The starting design was a 124-residue nanobody modelled against a DEP domain-containing protein from Cyanobacteriota, with all three complementarity-determining regions (CDRs) set against a largely helical surface.

Target sequence: MNIETAKQKVFALLLMRFKLSTIDSFEITKDWLKNHPDNDWNTLESCLKNNLMRLENNKLVEIYDQRIITLVNDLRGKEGLEIKDRKYRLTTYHKCFVGSEAIEWMEKRYILSKSEAIRLGQELIDLKIIHHVTDDHEFKNGFFFYRFYLDE

Starting binder sequence: AVQLQASGGGFVQPGGSLRLSCAASGFTFDIDVIGWFRQAPGKEREFVSYIQVLYGTTYYADSVKGRFTISRDNSKNTVYLQMNSLRAEDTATYYCAKLRPSRRGTVEEEYDYWGQGTQVTVSS

Predicted structure:
Amino acid sequence: MNIETAKQKVFALLLMRFKLSTIDSFEITKDWLKNHPDNDWNTLESCLKNNLMRLENNKLVEIYDQRIITLVNDLRGKEGLEIKDRKYRLTTYHKCFVGSEAIEWMEKRYILSKSEAIRLGQELIDLKIIHHVTDDHEFKNGFFFYRFYLDE
Amino acid sequence: AVQLQASGGGFVQPGGSLRLSCAASGFTFDIDVIGWFRQAPGKEREFVSYIQVLYGTTYYADSVKGRFTISRDNSKNTVYLQMNSLRAEDTATYYCAKLRPSRRGTVEEEYDYWGQGTQVTVSS
Repeated sequence: MNIETAKQKVFALLLMRFKLSTIDSFEITKDWLKNHPDNDWNTLESCLKNNLMRLENNKLVEIYDQRIITLVNDLRGKEGLEIKDRKYRLTTYHKCFVGSEAIEWMEKRYILSKSEAIRLGQELIDLKIIHHVTDDHEFKNGFFFYRFYLDE
Repeated sequence: AVQLQASGGGFVQPGGSLRLSCAASGFTFDIDVIGWFRQAPGKEREFVSYIQVLYGTTYYADSVKGRFTISRDNSKNTVYLQMNSLRAEDTATYYCAKLRPSRRGTVEEEYDYWGQGTQVTVSS
């Protein structure tokens, strides 16, 4: 992605979610990038878009450990999960993904065992990042619908 | 975006050792699978080794088992390939790359973000 396009999206997200002026957004992003030299505007955009950051004392702070941030950004990225409306019987569940598909995706992406993938998915539930669409299930291998809270 | 930089190659006599490094920029190696491949002149790129960074699972091609060790330094965001007991047939350009969604991790088409290679030359 073009860096100028990523900058524009970051400033739009900061205005929308934190009501930051352009001047404040510039200072806060400059500070964050200085303190995260391995990251760029695209990383910052993904983290903001996916609700992985908060504003604390005029500084952007990551909400979760780096491994969780990477996992969520990958799951929601270009080659990530299929998040879409799904019909089951007479009900349409919007913006959801399938448990078994997510587990298979994690097994392939990270070369994990099935139990390790289930554990990571359950960690996302425990952290309140995703949930079963009717809150009836843990993270399970099967035809179960889950949704990111940010898609609610 | 991920950029991978392979380094540490050089000239070595048979039986010698070298340590290659693969460094990432643009993200931290924390959950990914990083693989090493090599390509001798006139040959196709072949799998050498991979490491699943989060859980430490490693895998080696038969031709390097017992001689090469892949590892990660948690403090430096770097994956290493320690190559011992080097042979003439290990002469190649060595590359590191990041795994795309895959079940096997041993085929070059399964990897992306190929970095610059580093030359290893083993000669008596």

Residues are numbered sequentially along each chain, without an antibody numbering scheme. In CDR1, Asp30 lay against target Gln66 and Arg67 and hydrogen-bonded to Thr70 and the Arg67 backbone. Binder Ile31 rested on target Thr70, Leu71 and Tyr110, and binder Val33 on Tyr110 and Ile111, the latter also covered by the binder's Tyr50 and Leu99. In CDR2, Gln52 hydrogen-bonded to the backbone of target Tyr110, while Tyr55 lay over target Leu112 and Glu116. CDR3 residues 101 to 103 met target Lys108 and Arg109. Like charges approached each other between binder Asp32 and target Asp74, and between binder Lys98 and target Arg109.

All structures and binding outcomes were computed from modelled interfaces, and none was measured. Each variant was made from the best design so far, called the working design, and compared with it.

The binder was first altered by V33W in CDR1, which loosened its predicted grip on the target. Valine had sat against target Tyr110 and Ile111, whereas the tryptophan variant could not be placed reliably. The indole ring was probably too large for a site shared with other binder side chains, and the starting design was retained.

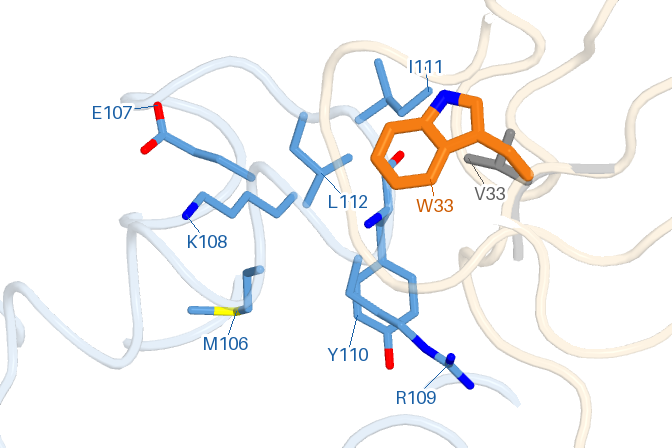
V33W laid onto the earlier pose, with the old side chain in gray, the new one in orange and target residues, including Tyr110 and Ile111, in blue. Dashes in these pictures mark polar contacts in a single prediction; the text goes by what most predictions agree on, which may be fewer bonds.

R103G in CDR3 was expected to leave affinity about the same. Arginine had leaned on target Lys108, and glycine made no consistent contact. Packing between two positively charged residues may have been worth little, so that its removal cost little. The edit was not adopted.

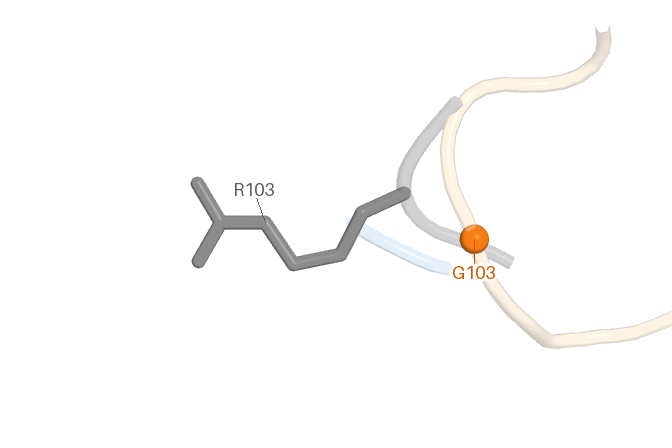
R103G, with the old binder laid onto the new pose and no target residue near enough to be drawn.

The V33L variant was predicted to bind more weakly than the working design. No dependable bound arrangement replaced the one in which valine met target Tyr110 and Ile111. Leucine is also hydrophobic but is longer and branches further from the backbone, which suggested that shape mattered here. Valine was kept.

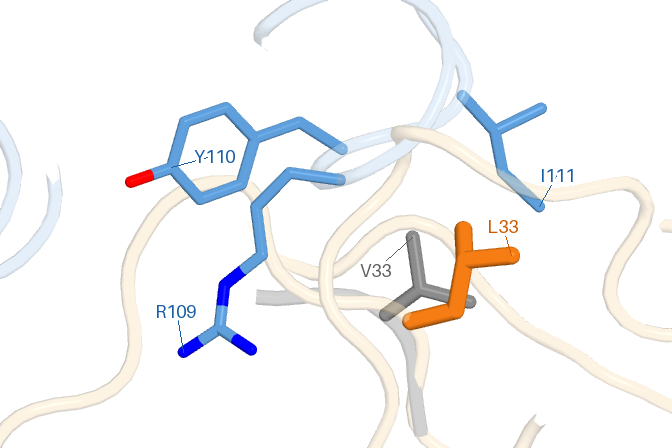
V33L laid onto the earlier pose, beside target Arg109, Tyr110 and Ile111.

Introducing G26T+S102N raised the predicted affinity, and this variant became the working design. In CDR1, residue 26 exchanged a backbone hydrogen bond with target Asp38 for packing against Pro37. In CDR3, residue 102 exchanged a backbone hydrogen bond with target Lys108 for packing against Arg109. Binder Ile31 also reached target Arg67, although binder Asp30 lost its bond to that residue's backbone, and binder Val33 and Arg103 drew away from target Tyr110 and Lys108, respectively. This comparison could not assign the gain to either edit.

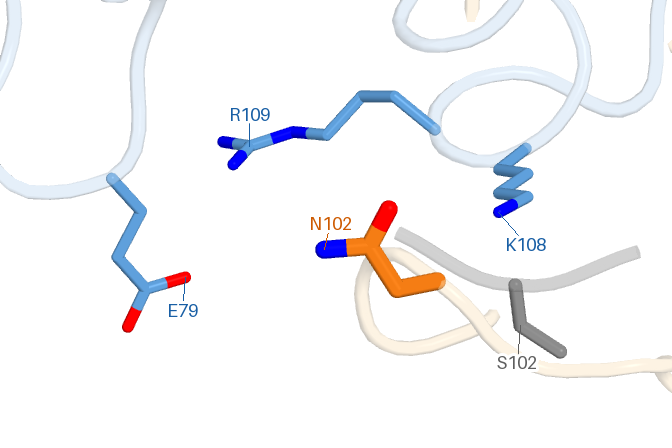
S102N with target Glu79, Lys108 and Arg109.

The new working design was altered by R103G, and its modelled grip tightened. Arginine now only grazed target Lys108 and Ile111, and glycine only grazed Ile111, but the neighbouring binder Asn102 gained a backbone-to-backbone hydrogen bond with target Arg109. The flexibility of glycine may have let the loop settle into this bond. An edit that had been neutral in the starting sequence thus helped in this one, and it was carried forward.

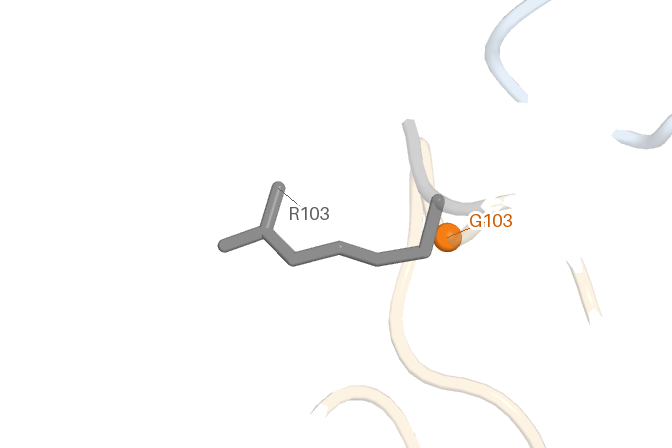
R103G, with no target residue close enough to be shown.

V33I was expected to lower affinity sharply and was rejected. Isoleucine touched target Tyr110 as well as Ile111, where valine had packed on Ile111 alone. However, two hydrogen bonds of the working design disappeared, from binder Thr57 to target Glu116 and from binder Asn102 to the Arg109 backbone. One additional carbon may have been enough to shift the binder, improving local packing at the expense of the other loops.

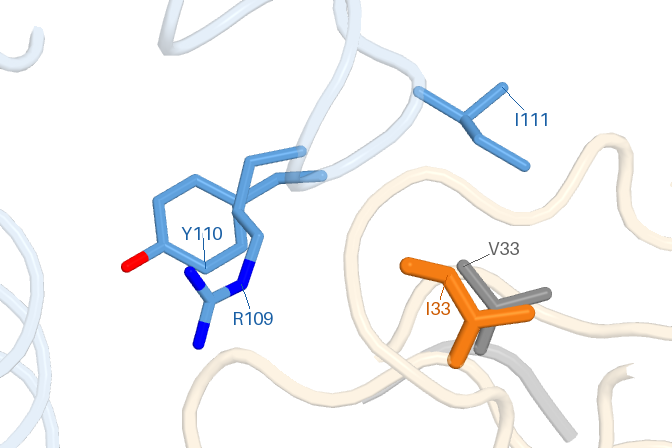
V33I with target Arg109, Tyr110 and Ile111.

The V33D variant was predicted to bind far more weakly than the working design and was set aside. It gave no trustworthy pose. In the place of valine, aspartate would press a charge against hydrophobic target Ile111, presumably shedding water without compensation. Position 33 therefore appeared to need a side chain both small and nonpolar.

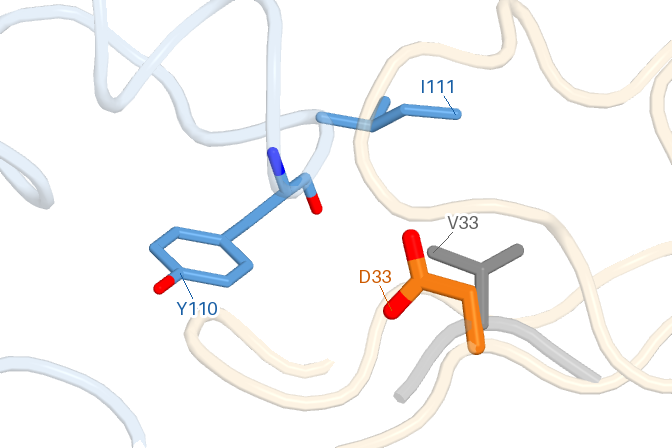
V33D laid onto the earlier pose, next to target Tyr110 and Ile111.

Introducing N102H into CDR3 greatly lowered the computed affinity. Asparagine had packed against target Lys108 and Arg109 and bonded to the Arg109 backbone, whereas histidine merely brushed Glu79, Trp105 and Lys108. Binder Asp32 gained a salt bridge with target Arg109, but binder Lys98 came near the same positive charge, and binder Thr57 lost its bond to Glu116. The ring probably fitted poorly where asparagine had lain, and the salt bridge did not compensate. Asn102 stayed.

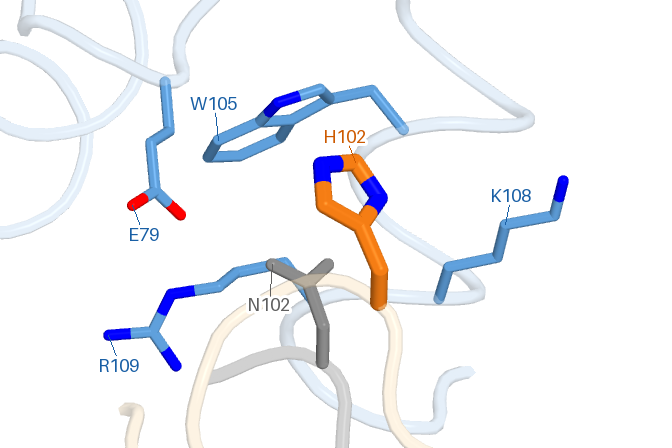
N102H with target Glu79, Trp105, Lys108 and Arg109.

CDR1 was altered by F27R+I31E, which loosened the predicted grip severely. Binder Phe27 had scarcely reached target Asp38, while Ile31 had rested on target Thr70 and Tyr110. The variant could not be positioned with confidence and was discarded. Placing a carboxylate on that largely nonpolar patch was a plausible cause, although the two edits were not tested separately.

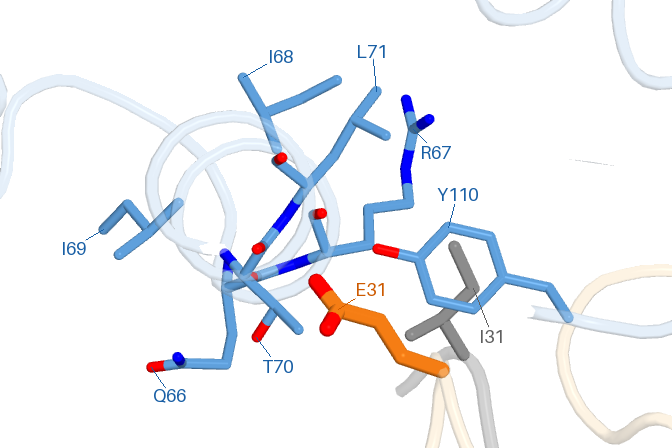
I31E laid onto the earlier pose, among target residues including Arg67, Thr70, Leu71 and Tyr110.

T26G, which restored the starting residue in CDR1, was expected to raise affinity and was carried forward. Threonine had by this stage formed a hydrogen bond with target Asp38, which glycine only skimmed, but binder Asp30 gained packing against target Thr70. A more flexible loop may have seated Asp30 better, outweighing a bond at the margin of the interface.

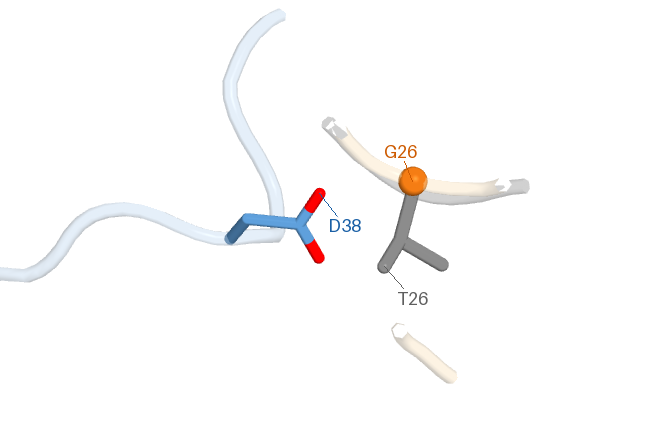
T26G beside target Asp38.

The Q52K variant was predicted to bind much more weakly than the new working design. In CDR2, glutamine had hydrogen-bonded to the backbone of target Tyr110 and lain against Leu112. With lysine, no reliable complex emerged. A longer, charged side chain probably could not reproduce the bonding geometry of the neutral amide, and glutamine was retained.

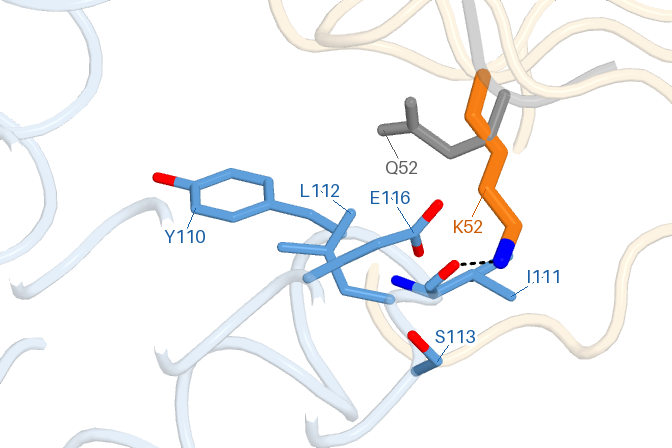
Q52K with target Tyr110, Ile111, Leu112, Ser113 and Glu116.

Introducing Y55H into CDR2 lowered the predicted affinity substantially, and the edit was dropped. Tyrosine had spanned target Leu112, Glu116 and Arg119, while the placement of the histidine variant was uncertain. The smaller, more polar ring may have been unable to cover the leucine and the aliphatic parts of the two charged side chains.

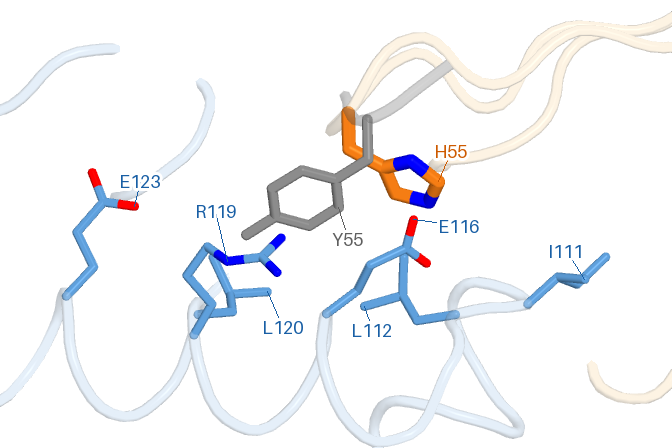
Y55H with target residues including Leu112, Glu116, Arg119 and Leu120.

The binder was altered by D30Y+Q52V, and its modelled grip became far looser. Asp30 had contacted target Gln66, Arg67 and Thr70, hydrogen-bonding to the last, and Gln52 had bonded to the target backbone at Tyr110. Tyrosine is much bulkier than aspartate, and the valine side chain cannot form hydrogen bonds, so either edit could explain the absence of a credible pose. Neither was kept.

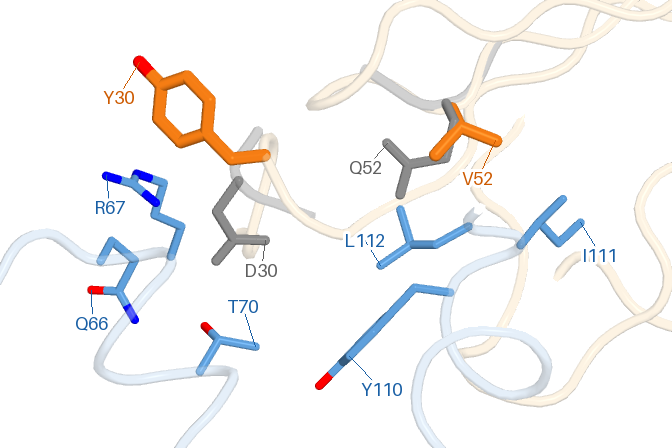
D30Y+Q52V laid onto the earlier pose, with target Gln66, Arg67, Thr70, Tyr110, Ile111 and Leu112.

G26S+L54Y was expected to lower affinity greatly and was rejected. Serine, like glycine, hardly touched target Asp38. In CDR2, Leu54 had lain against target Leu120, whereas tyrosine packed on and hydrogen-bonded to Arg67. Meanwhile binder Asp30 lost its packing on target Thr70, and binder Ile31 lost both Thr70 and Leu71. The tyrosine may have displaced CDR1, although a contribution from serine could not be excluded.

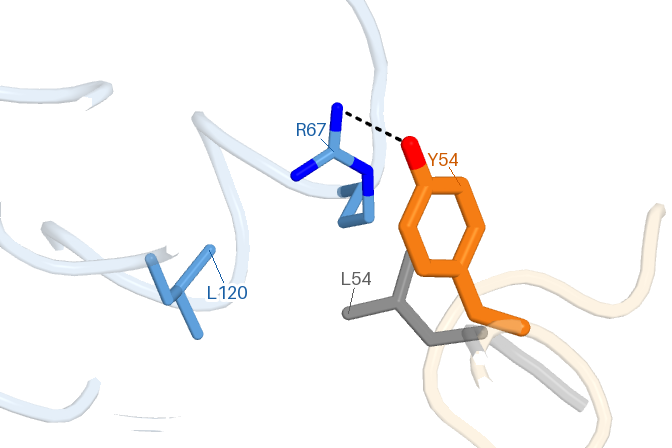
L54Y with target Arg67 and Leu120.

The I31L+Y55R variant was predicted to bind far more weakly than the working design and was not pursued. Ile31 had fitted against target Arg67, Thr70, Leu71 and Tyr110, and Tyr55 against target Leu112, Glu116 and Arg119. The variant had no well-defined position, so the cause remained open. Altered branching may have spoiled the first fit, or the new arginine may have been repelled by target Arg119.

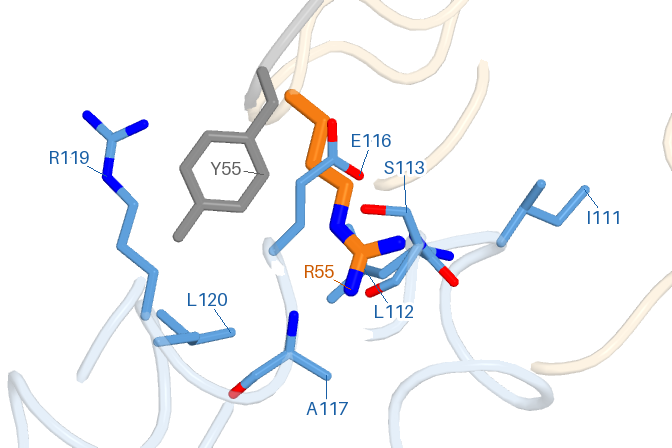
Y55R laid onto the earlier pose, near target residues including Leu112, Glu116 and Arg119.

Introducing D30Y+Y55W caused a large fall in computed affinity, leaving the working design unchanged. The contacts of Asp30 around target Thr70 and of Tyr55 around target Glu116 gave way to an unreliable model. Both edits added bulk at closely fitted sites, which suggested crowding. Because D30Y was again paired with another edit, its own effect remained unknown.

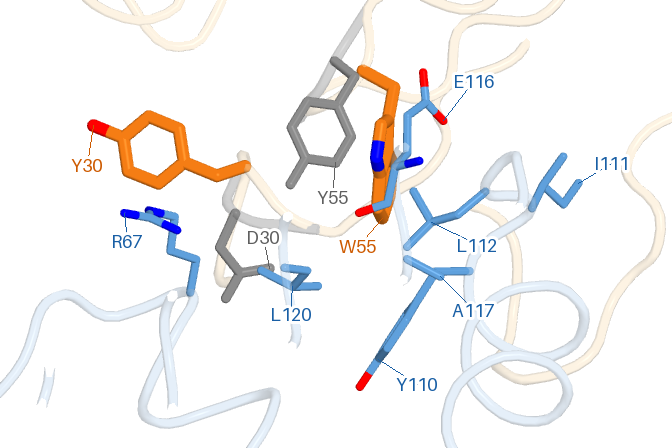
D30Y+Y55W laid onto the earlier pose, with target residues including Arg67, Leu112, Glu116 and Leu120.

The binder was altered by I31V+P101Q, which greatly loosened its predicted grip. The shorter valine kept target Arg67, Thr70 and Tyr110 but no longer reached Leu71. In CDR3, proline had rested on target Arg109, whereas glutamine only brushed Glu79. Binder Phe27 gained a backbone bond with target Asp38 and binder Val33 regained Tyr110, but binder Asp32 approached the like charge of target Asp74. The binder also lost the packing of Tyr55 on Arg119, the bond from Thr57 to Glu116 and the backbone bond from Asn102 to Arg109. Together the edits appeared to shift the whole interface, and they were rejected.

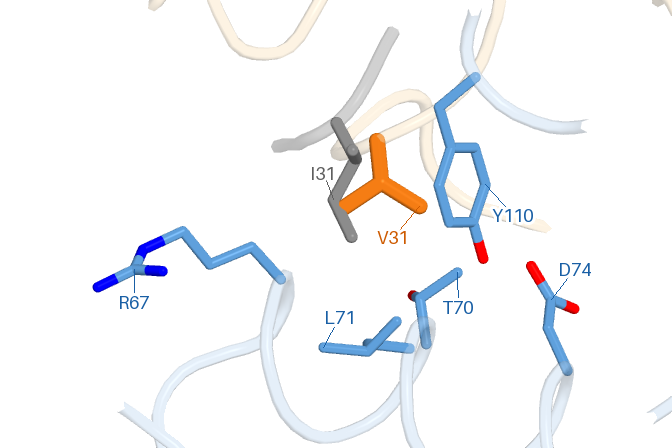
I31V with target Arg67, Thr70, Leu71, Asp74 and Tyr110.

The best design overall was the working design obtained after T26G. It differed from the start only by S102N+R103G and was predicted to bind far better, with a confidently modelled interface. Since R103G alone had changed little, the gain appeared to depend on Asn102, assisted by the adjacent glycine.

Final binder sequence: AVQLQASGGGFVQPGGSLRLSCAASGFTFDIDVIGWFRQAPGKEREFVSYIQVLYGTTYYADSVKGRFTISRDNSKNTVYLQMNSLRAEDTATYYCAKLRPNGRGTVEEEYDYWGQGTQVTVSS

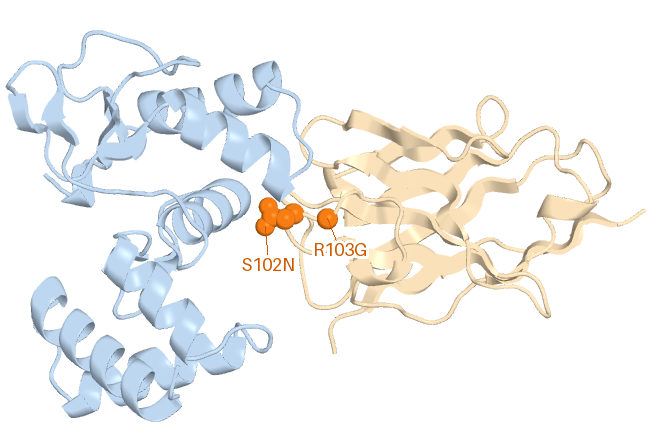
The final complex, with the target in pale blue, the binder in pale orange and the S102N+R103G changes as orange spheres.

Taken together, the predictions favored a binder with closely fitted nonpolar side chains: Ile31 against target Arg67, Thr70, Leu71 and Tyr110; a small Val33, alongside Tyr50 and Leu99, on target Ile111; Leu54 on target Leu120; and the aromatic Tyr55 across target Leu112, Glu116 and Arg119. Around these they favored hydrogen bonds from binder Asp30 to target Thr70, from the neutral amide of binder Gln52 to the Tyr110 backbone, and from binder Thr57 to target Glu116. In CDR3, the preferred arrangement placed Pro101 and Asn102 on target Arg109, with the asparagine bonded to its backbone. Glycine was favored at binder positions 26 and 103, where direct contact was slight.

The predictions disfavored added bulk or charge at binder position 33, lysine at 52, and histidine at 55 or 102. Less certainly, since the evidence came from paired edits, they also disfavored large rings at 30 and 54 and replacements of Ile31 or Pro101. A new contact was no sure sign of better predicted binding, particularly when it came at the cost of the hydrogen bonds to target Arg109 and Glu116 or the packing on Thr70 and Leu71.